The target is the DUF1653 domain-containing protein of Dielma fastidiosa, possibly a single domain of it.

Target sequence (residues cited without a prefix): MKMMKIKQGDYVNGSKVEDIKEIDSEPHYLVAYFDWGAKKPQSRWLPEHLVTSYVSAEDFEKVKMVVKE

Starting antibody Fv (heavy chain H:, light chain L:, each numbered sequentially): VH: QVQLVQSGAEVRKPGASVKVSCKASGDTFSDLVISWVRQAPGQGLEWMGSILIFLGTTAYAQKFQGRVTITADESTSTAYMELSSLRSEDTAIYYCARSTMTIPRFDSWGKGTLVTVSS VL: DIQMTQSPSTLSASIGDRVTITCRASEGIKKALAWYQQKPGKAPKLLIYKASTLQSGAPSRFSGSGSGTDFTLTISSLQPDDFATYYCQQLYKPPFTFGGGTKLEIK

Here is the predicted structure of the unmutated complex.
């Protein structure tokens, strides 16, 4: 994970990265998710130290084709 | 301020499972990261895993991978830690602790739950 | 995994002494380090976060310093309430590992 450069469109913690910024020399990822309490989609900033999984946009498209609904 | 209330002491036989609860109050639960830290008698602190509440995603220490499951219920503001295939070495006090996503620190801790594994 | 090596494991000191405890990370963690105090039978209590920021309510005689791999906790003038075990923890990336602890005892 630390050797990969996460970019917009990639997925972290299962959520799509919409934007990237740095705070205190730490990358933060704007992630899209569904807020069950508010019953609507939302976006939130996720700091890199809380990233637990990563899938590139390219690799996500490969998995999506294989899994087929 | 945030208070973390843990379930009571547990006694188990080897091979069983245990599930400890941690109810959070005082903050918006979805803003939290809940972590589980254990301490065997006379030993140091050992991080077991954490759950990021708003995404439900987890991280586990490798030595517990496959035996520990951390979950959360947003409707009750409660996190859970379940440890399976218990051994006598799992006898410890199990703490929950919390942080927010913005500042990396465990700034509130539960009182701990003693889990005793004896044959 | 980032290992946190804490030294000394035990330290004897007298009231009024200046005490220094060290913590070394096996790789750079910037300033993502916290210090905790624990007394027997009690949960750990946060003293310092971000290597040097004093937690609200912690005594001002506690200070922290360091960045990268080498960190220190200092107690400027030891008080009776300070005899406890101290732990460092890295919060740079999972797993969020602790140091082995330093037990501070009365001389």

All structures and binding changes are computational predictions, and none has been confirmed by measurement.

## Variant 1

H:S30H/L:Y92R changes H:S30 in CDR-H1, which forms a backbone hydrogen bond with R44, and L:Y92 in CDR-L3, which grazes H49. Our model suggests that the pair enhances recognition of the target, and this variant replaces the starting design as the reference. H:H30 hydrogen-bonds to Y33 and D35 and rests against Y33, while L:R92 forms a salt bridge with E48. Either mutation could supply the gain.

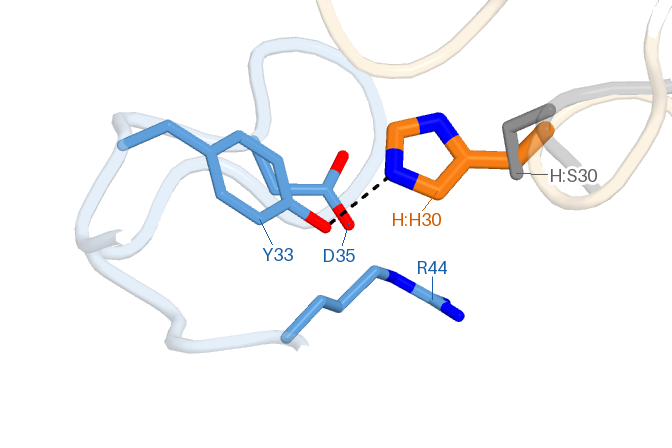
H:S30H near Y33, D35 and R44, with the old side chain gray, the new one orange and target residues blue. Each close-up shows one of several predicted models, with close polar atoms joined by dashes; the text follows the consensus of the predictions, so the two can differ.

## Variant 2

H:F54D/L:K93H replaces the CDR-H2 ring lying against V31, Y33 and R44, and a CDR-L3 lysine touching M1. The pair renders the binder much less sticky in the prediction and is dropped. No reliable complex emerges. Placing a charge on a largely nonpolar patch is a plausible cause, although L:K93H may contribute.

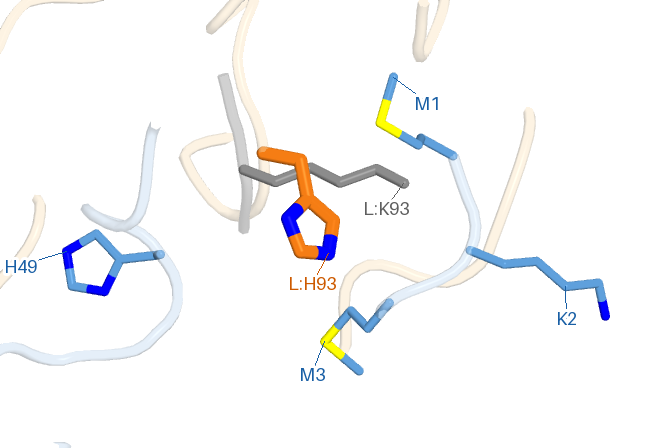
L:K93H near M1, K2, M3 and H49, overlaid on the reference pose.

## Variant 3

H:F54Y adds a hydroxyl to the same ring, which contacts V31, Y33 and R44. With this mutation we see looser predicted binding, so the reference stands. Tyrosine keeps the same partners, and the contacts alone do not explain the loss. The hydroxyl may shed water without gaining a hydrogen bond.

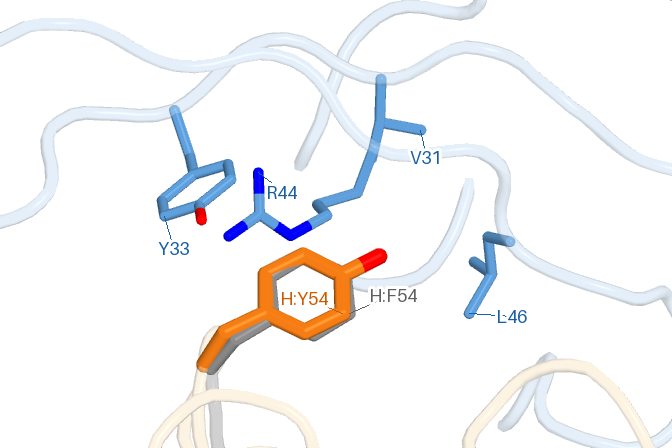
H:F54Y with V31, Y33, R44 and L46.

## Variant 4

H:H30Y/H:F54W enlarges both the histidine bonded to Y33 and D35 and the phenylalanine on V31, Y33 and R44. The model suggests that this severely hinders recognition, and neither mutation is kept. The binding mode becomes uncertain. Both positions meet Y33, so the larger rings may crowd that area.

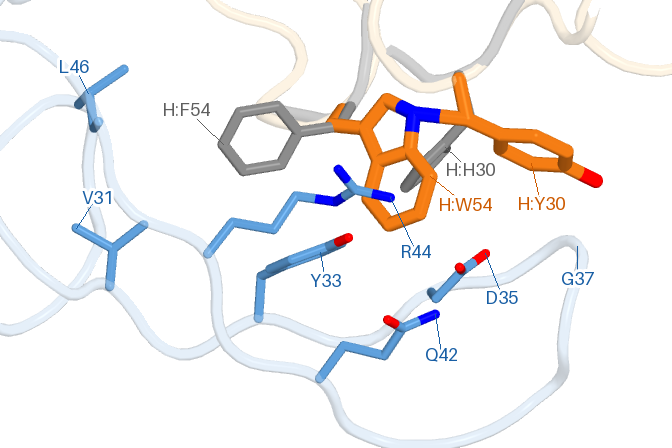
H:H30Y/H:F54W near V31, Y33, D35 and R44, overlaid on the reference pose.

## Variant 5

H:T57I removes a CDR-H2 threonine that touches and hydrogen-bonds to N13. The mutation makes the modelled binder less sticky and is discarded. Isoleucine leans on T52 instead, and H:L55 also loses contact with N13. The target's amide probably favors a small polar partner here.

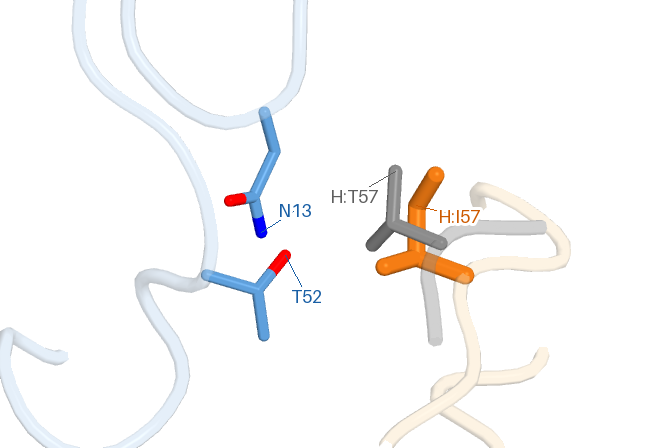
H:T57I with N13 and T52.

## Variant 6

H:L52N alters a CDR-H2 leucine in light contact with N13, L46 and L50. Introducing it gives far looser predicted binding, and the reference is retained. The model finds no dependable placement. Asparagine is similar in size but polar, which suggests that the space beside the target's leucines needs a hydrophobic occupant.

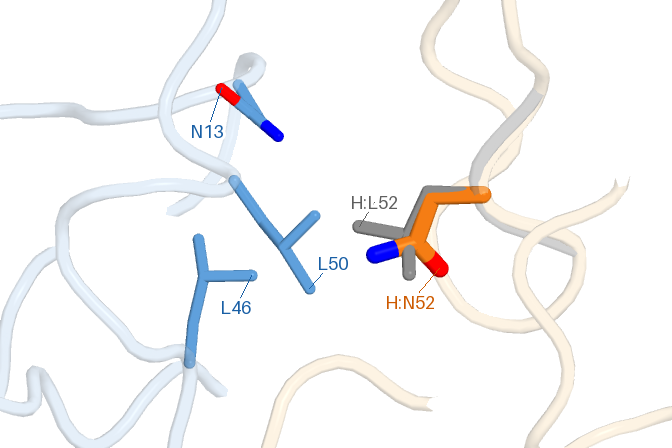
H:L52N near N13, L46 and L50, overlaid on the reference pose.

## Variant 7

H:F54L/L:E27H exchanges the ring on V31, Y33 and R44 and a CDR-L1 glutamate that brushes M1. Our model indicates that the pair strongly impairs recognition, so it is set aside. The complex is not predicted with confidence. Leucine may lack the flat face that suits Y33 and R44, but its effect is not isolated.

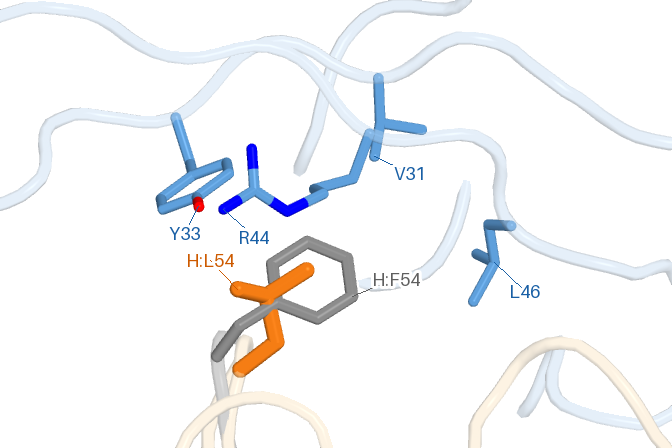
H:F54L with V31, Y33, R44 and L46.

## Variant 8

H:P104D/L:L91E places acids at a CDR-H3 proline resting on H49 and a CDR-L3 leucine just reaching it. The computed binder becomes far less sticky, and the reference stays. No trustworthy pose results. The carboxylates may repel each other or be costly to bury, and losing proline may loosen the loop.

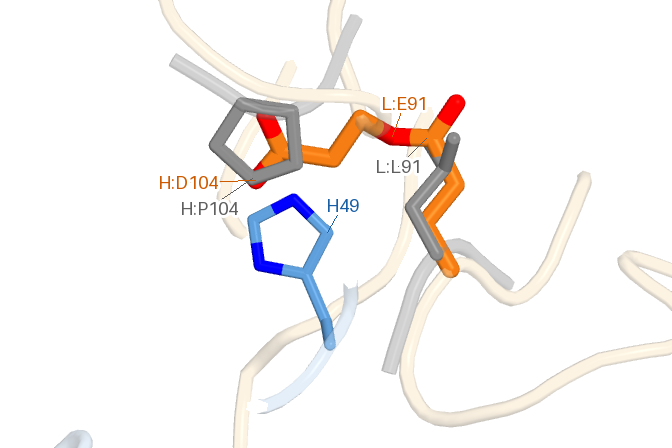
H:P104D/L:L91E near H49, overlaid on the reference pose.

## Variant 9

H:H30K/H:A59V changes the histidine bonded to Y33 and D35 and a CDR-H2 alanine that skims T52. With these mutations, predicted binding loosens, and neither is carried forward. H:K30 forms a salt bridge with D35 and lies against R44, while H:V59 presses on T52. These gains apparently fail to offset the loss of the histidine's Y33 contacts and of the hydrogen bond between H:T57 and N13.

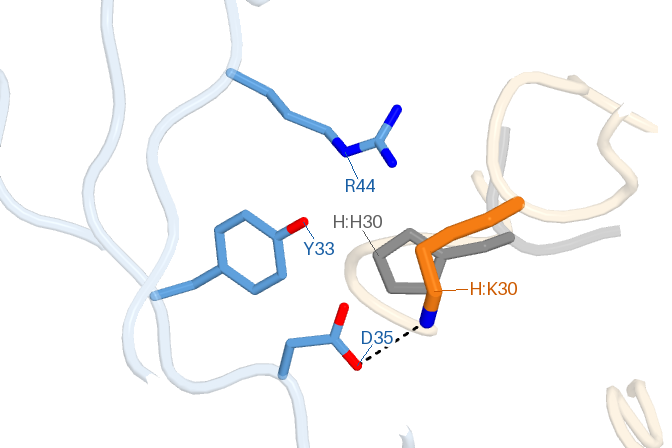
H:H30K with Y33, D35 and R44.

## Variant 10

H:F54I/L:R92W replaces the ring on V31, Y33 and R44 and the arginine paired with E48. The model suggests a large loss of recognition, and the variant is rejected. Its orientation on the target is unresolved. Isoleucine offers no aromatic face and tryptophan cannot form the salt bridge, so either could be responsible.

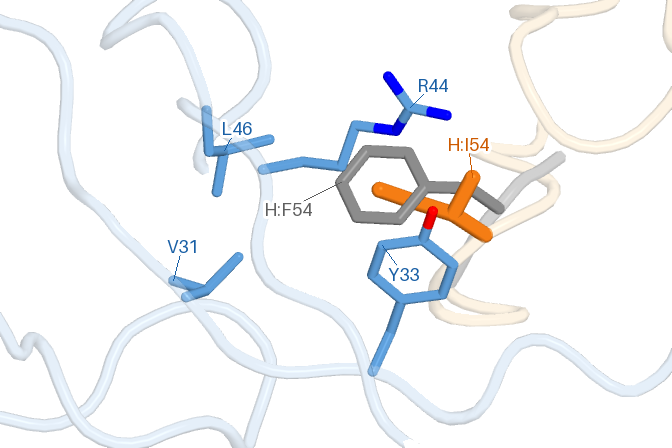
H:F54I with V31, Y33, R44 and L46.

## Variant 11

L:E27Q/L:F96Y modifies the glutamate brushing M1 and a CDR-L3 phenylalanine lightly touching H49 and L50. The pair leaves the binder about as sticky as before in the prediction, and the reference is unchanged. L:Q27 has no persistent contact, while L:Y96 hydrogen-bonds to the H49 backbone. That bond may only repay the cost of taking the hydroxyl out of water.

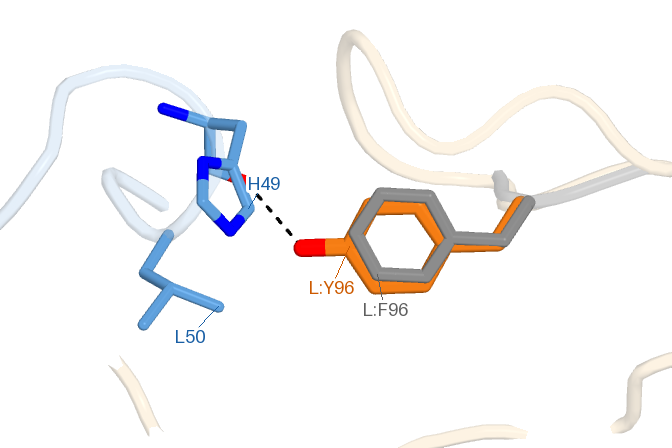
L:F96Y with H49 and L50.

## Variant 12

H:F54W/L:L91I enlarges the ring on V31, Y33 and R44 and reshapes the leucine at the edge of H49. Introducing both yields looser predicted binding, and they are dropped. Tryptophan keeps the ring's partners and adds L46, while L:I91 still only grazes H49. The contacts do not explain the decline. Because a pose survives here, H:F54W alone is unlikely to explain the larger loss in variant 4.

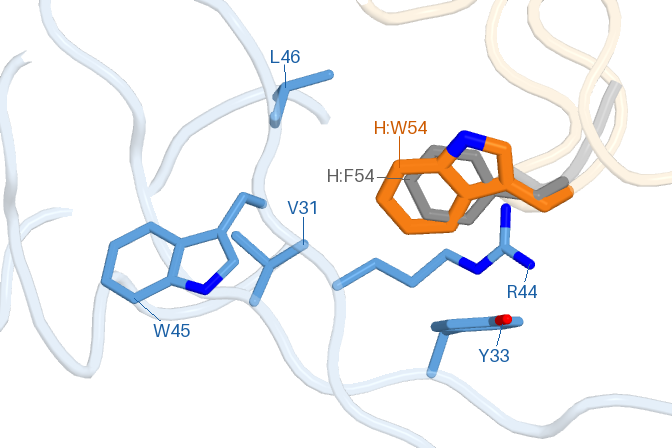
H:F54W with V31, Y33, R44, W45 and L46.

## Variant 13

H:L52Y/H:T57N changes the leucine near N13, L46 and L50 and the threonine bonded to N13. Our model suggests that recognition suffers greatly, so the reference holds. No well-defined complex is obtained. Tyrosine may be too bulky or polar beside the target's leucines, and asparagine may not reproduce threonine's hydrogen bond.

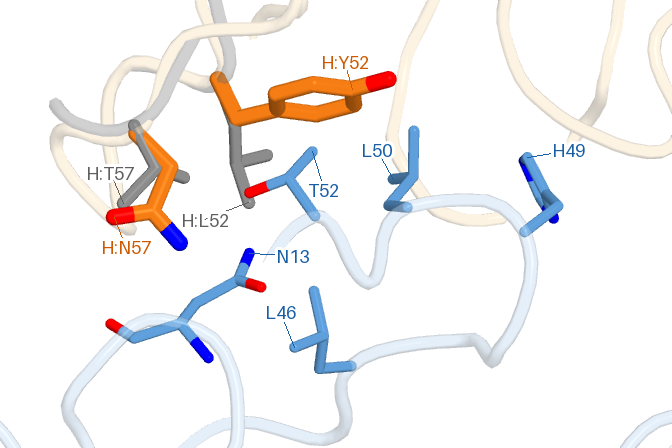
H:L52Y/H:T57N near N13, L46, L50 and T52, overlaid on the reference pose.

## Variant 14

H:T58R lengthens a CDR-H2 residue in marginal contact with T52. The mutation makes the modelled binder neither appreciably more nor less sticky and is not adopted. Arginine remains just as marginal, probably because this side chain faces solvent.

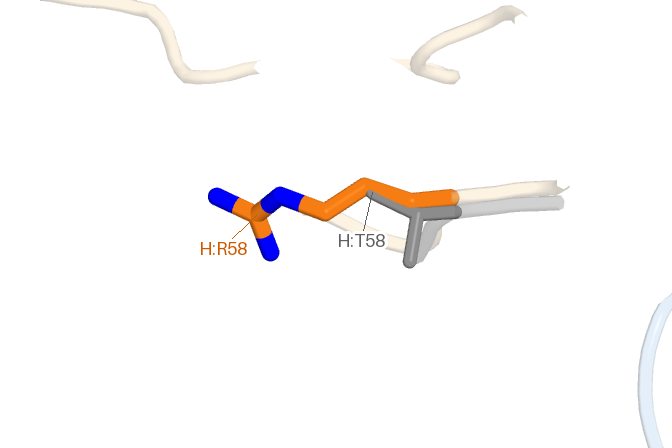
H:T58R, with no target residue close enough to be drawn.

## Variant 15

L:A32M extends a CDR-L1 alanine that has no lasting contact with the target. With this mutation we see tighter predicted binding, and the variant becomes the reference. Methionine reaches H49, and its flexible, nonpolar side chain likely fills space that alanine leaves empty.

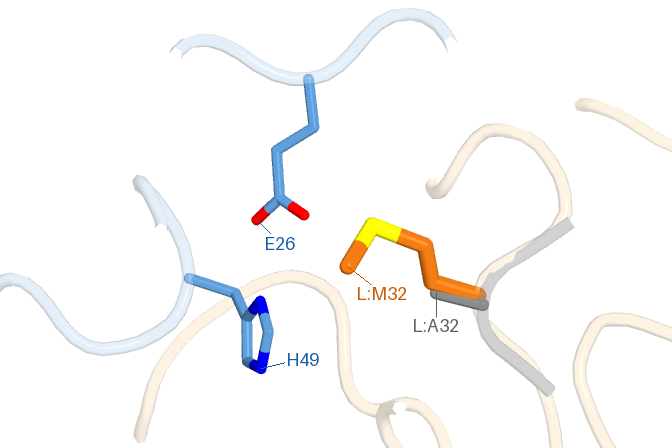
L:A32M with E26 and H49.

## Variant 16

H:L52I/H:M101L changes the leucine loosely touching N13, L46 and L50 and a CDR-H3 methionine resting on L50. The model suggests that the pair improves recognition, and both mutations are kept. H:I52 sits firmly against L46 and L50, and H:L55 gains contact with L46, while H:L101 only skims R44, W45, P47 and L50. A closer hydrophobic fit around L46 is a plausible reason, although neither mutation is tested alone.

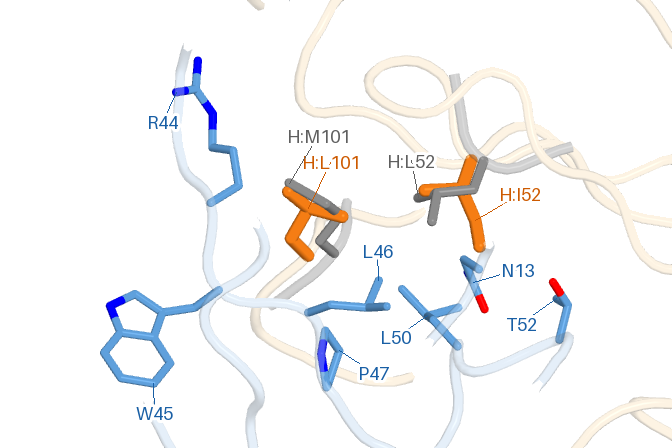
H:L52I/H:M101L with R44, W45, L46, P47 and L50.

## Final design

The best design is variant 16, carrying H:S30H/H:L52I/H:M101L/L:A32M/L:Y92R. Its interface is modelled with confidence, and its predicted binding is far better than that of the starting design.

Final sequence: VH: QVQLVQSGAEVRKPGASVKVSCKASGDTFHDLVISWVRQAPGQGLEWMGSIIIFLGTTAYAQKFQGRVTITADESTSTAYMELSSLRSEDTAIYYCARSTLTIPRFDSWGKGTLVTVSS VL: DIQMTQSPSTLSASIGDRVTITCRASEGIKKMLAWYQQKPGKAPKLLIYKASTLQSGAPSRFSGSGSGTDFTLTISSLQPDDFATYYCQQLRKPPFTFGGGTKLEIK

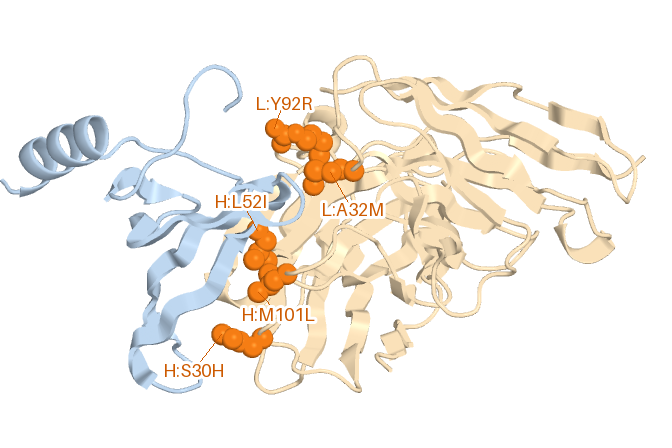
The whole final complex, with the target pale blue, the binder pale orange and side chains that differ from the start as orange spheres.

## What the target favors

The predictions favor a hydrophobic center built on CDR-H2. H:F54 covers V31, Y33, R44 and L46, and every variant replacing it fares worse, though only tyrosine is tested alone. Position H:52 suits a branched aliphatic residue against L46 and L50, supported by H:L55 and H:V33. H49 is best served by nonpolar neighbors, namely H:P104, L:F96 and L:M32, which also touches E26.

Around this center, the predictions favor matched polar partners: histidine at H:30 for Y33 and D35, and threonine at H:57 for N13. Salt bridges join H:D31 to R44, L:R92 to E48 and L:K50 to D24, and L:K30 hydrogen-bonds to the S25 backbone. Of these, H:D31, L:K50 and L:K30 are never varied.

The predictions argue against polar residues at H:52, replacements for H:F54, paired acids beside H49 and changes that break the hydrogen bond to N13. An added contact is no guarantee of improvement, especially when an existing one is lost.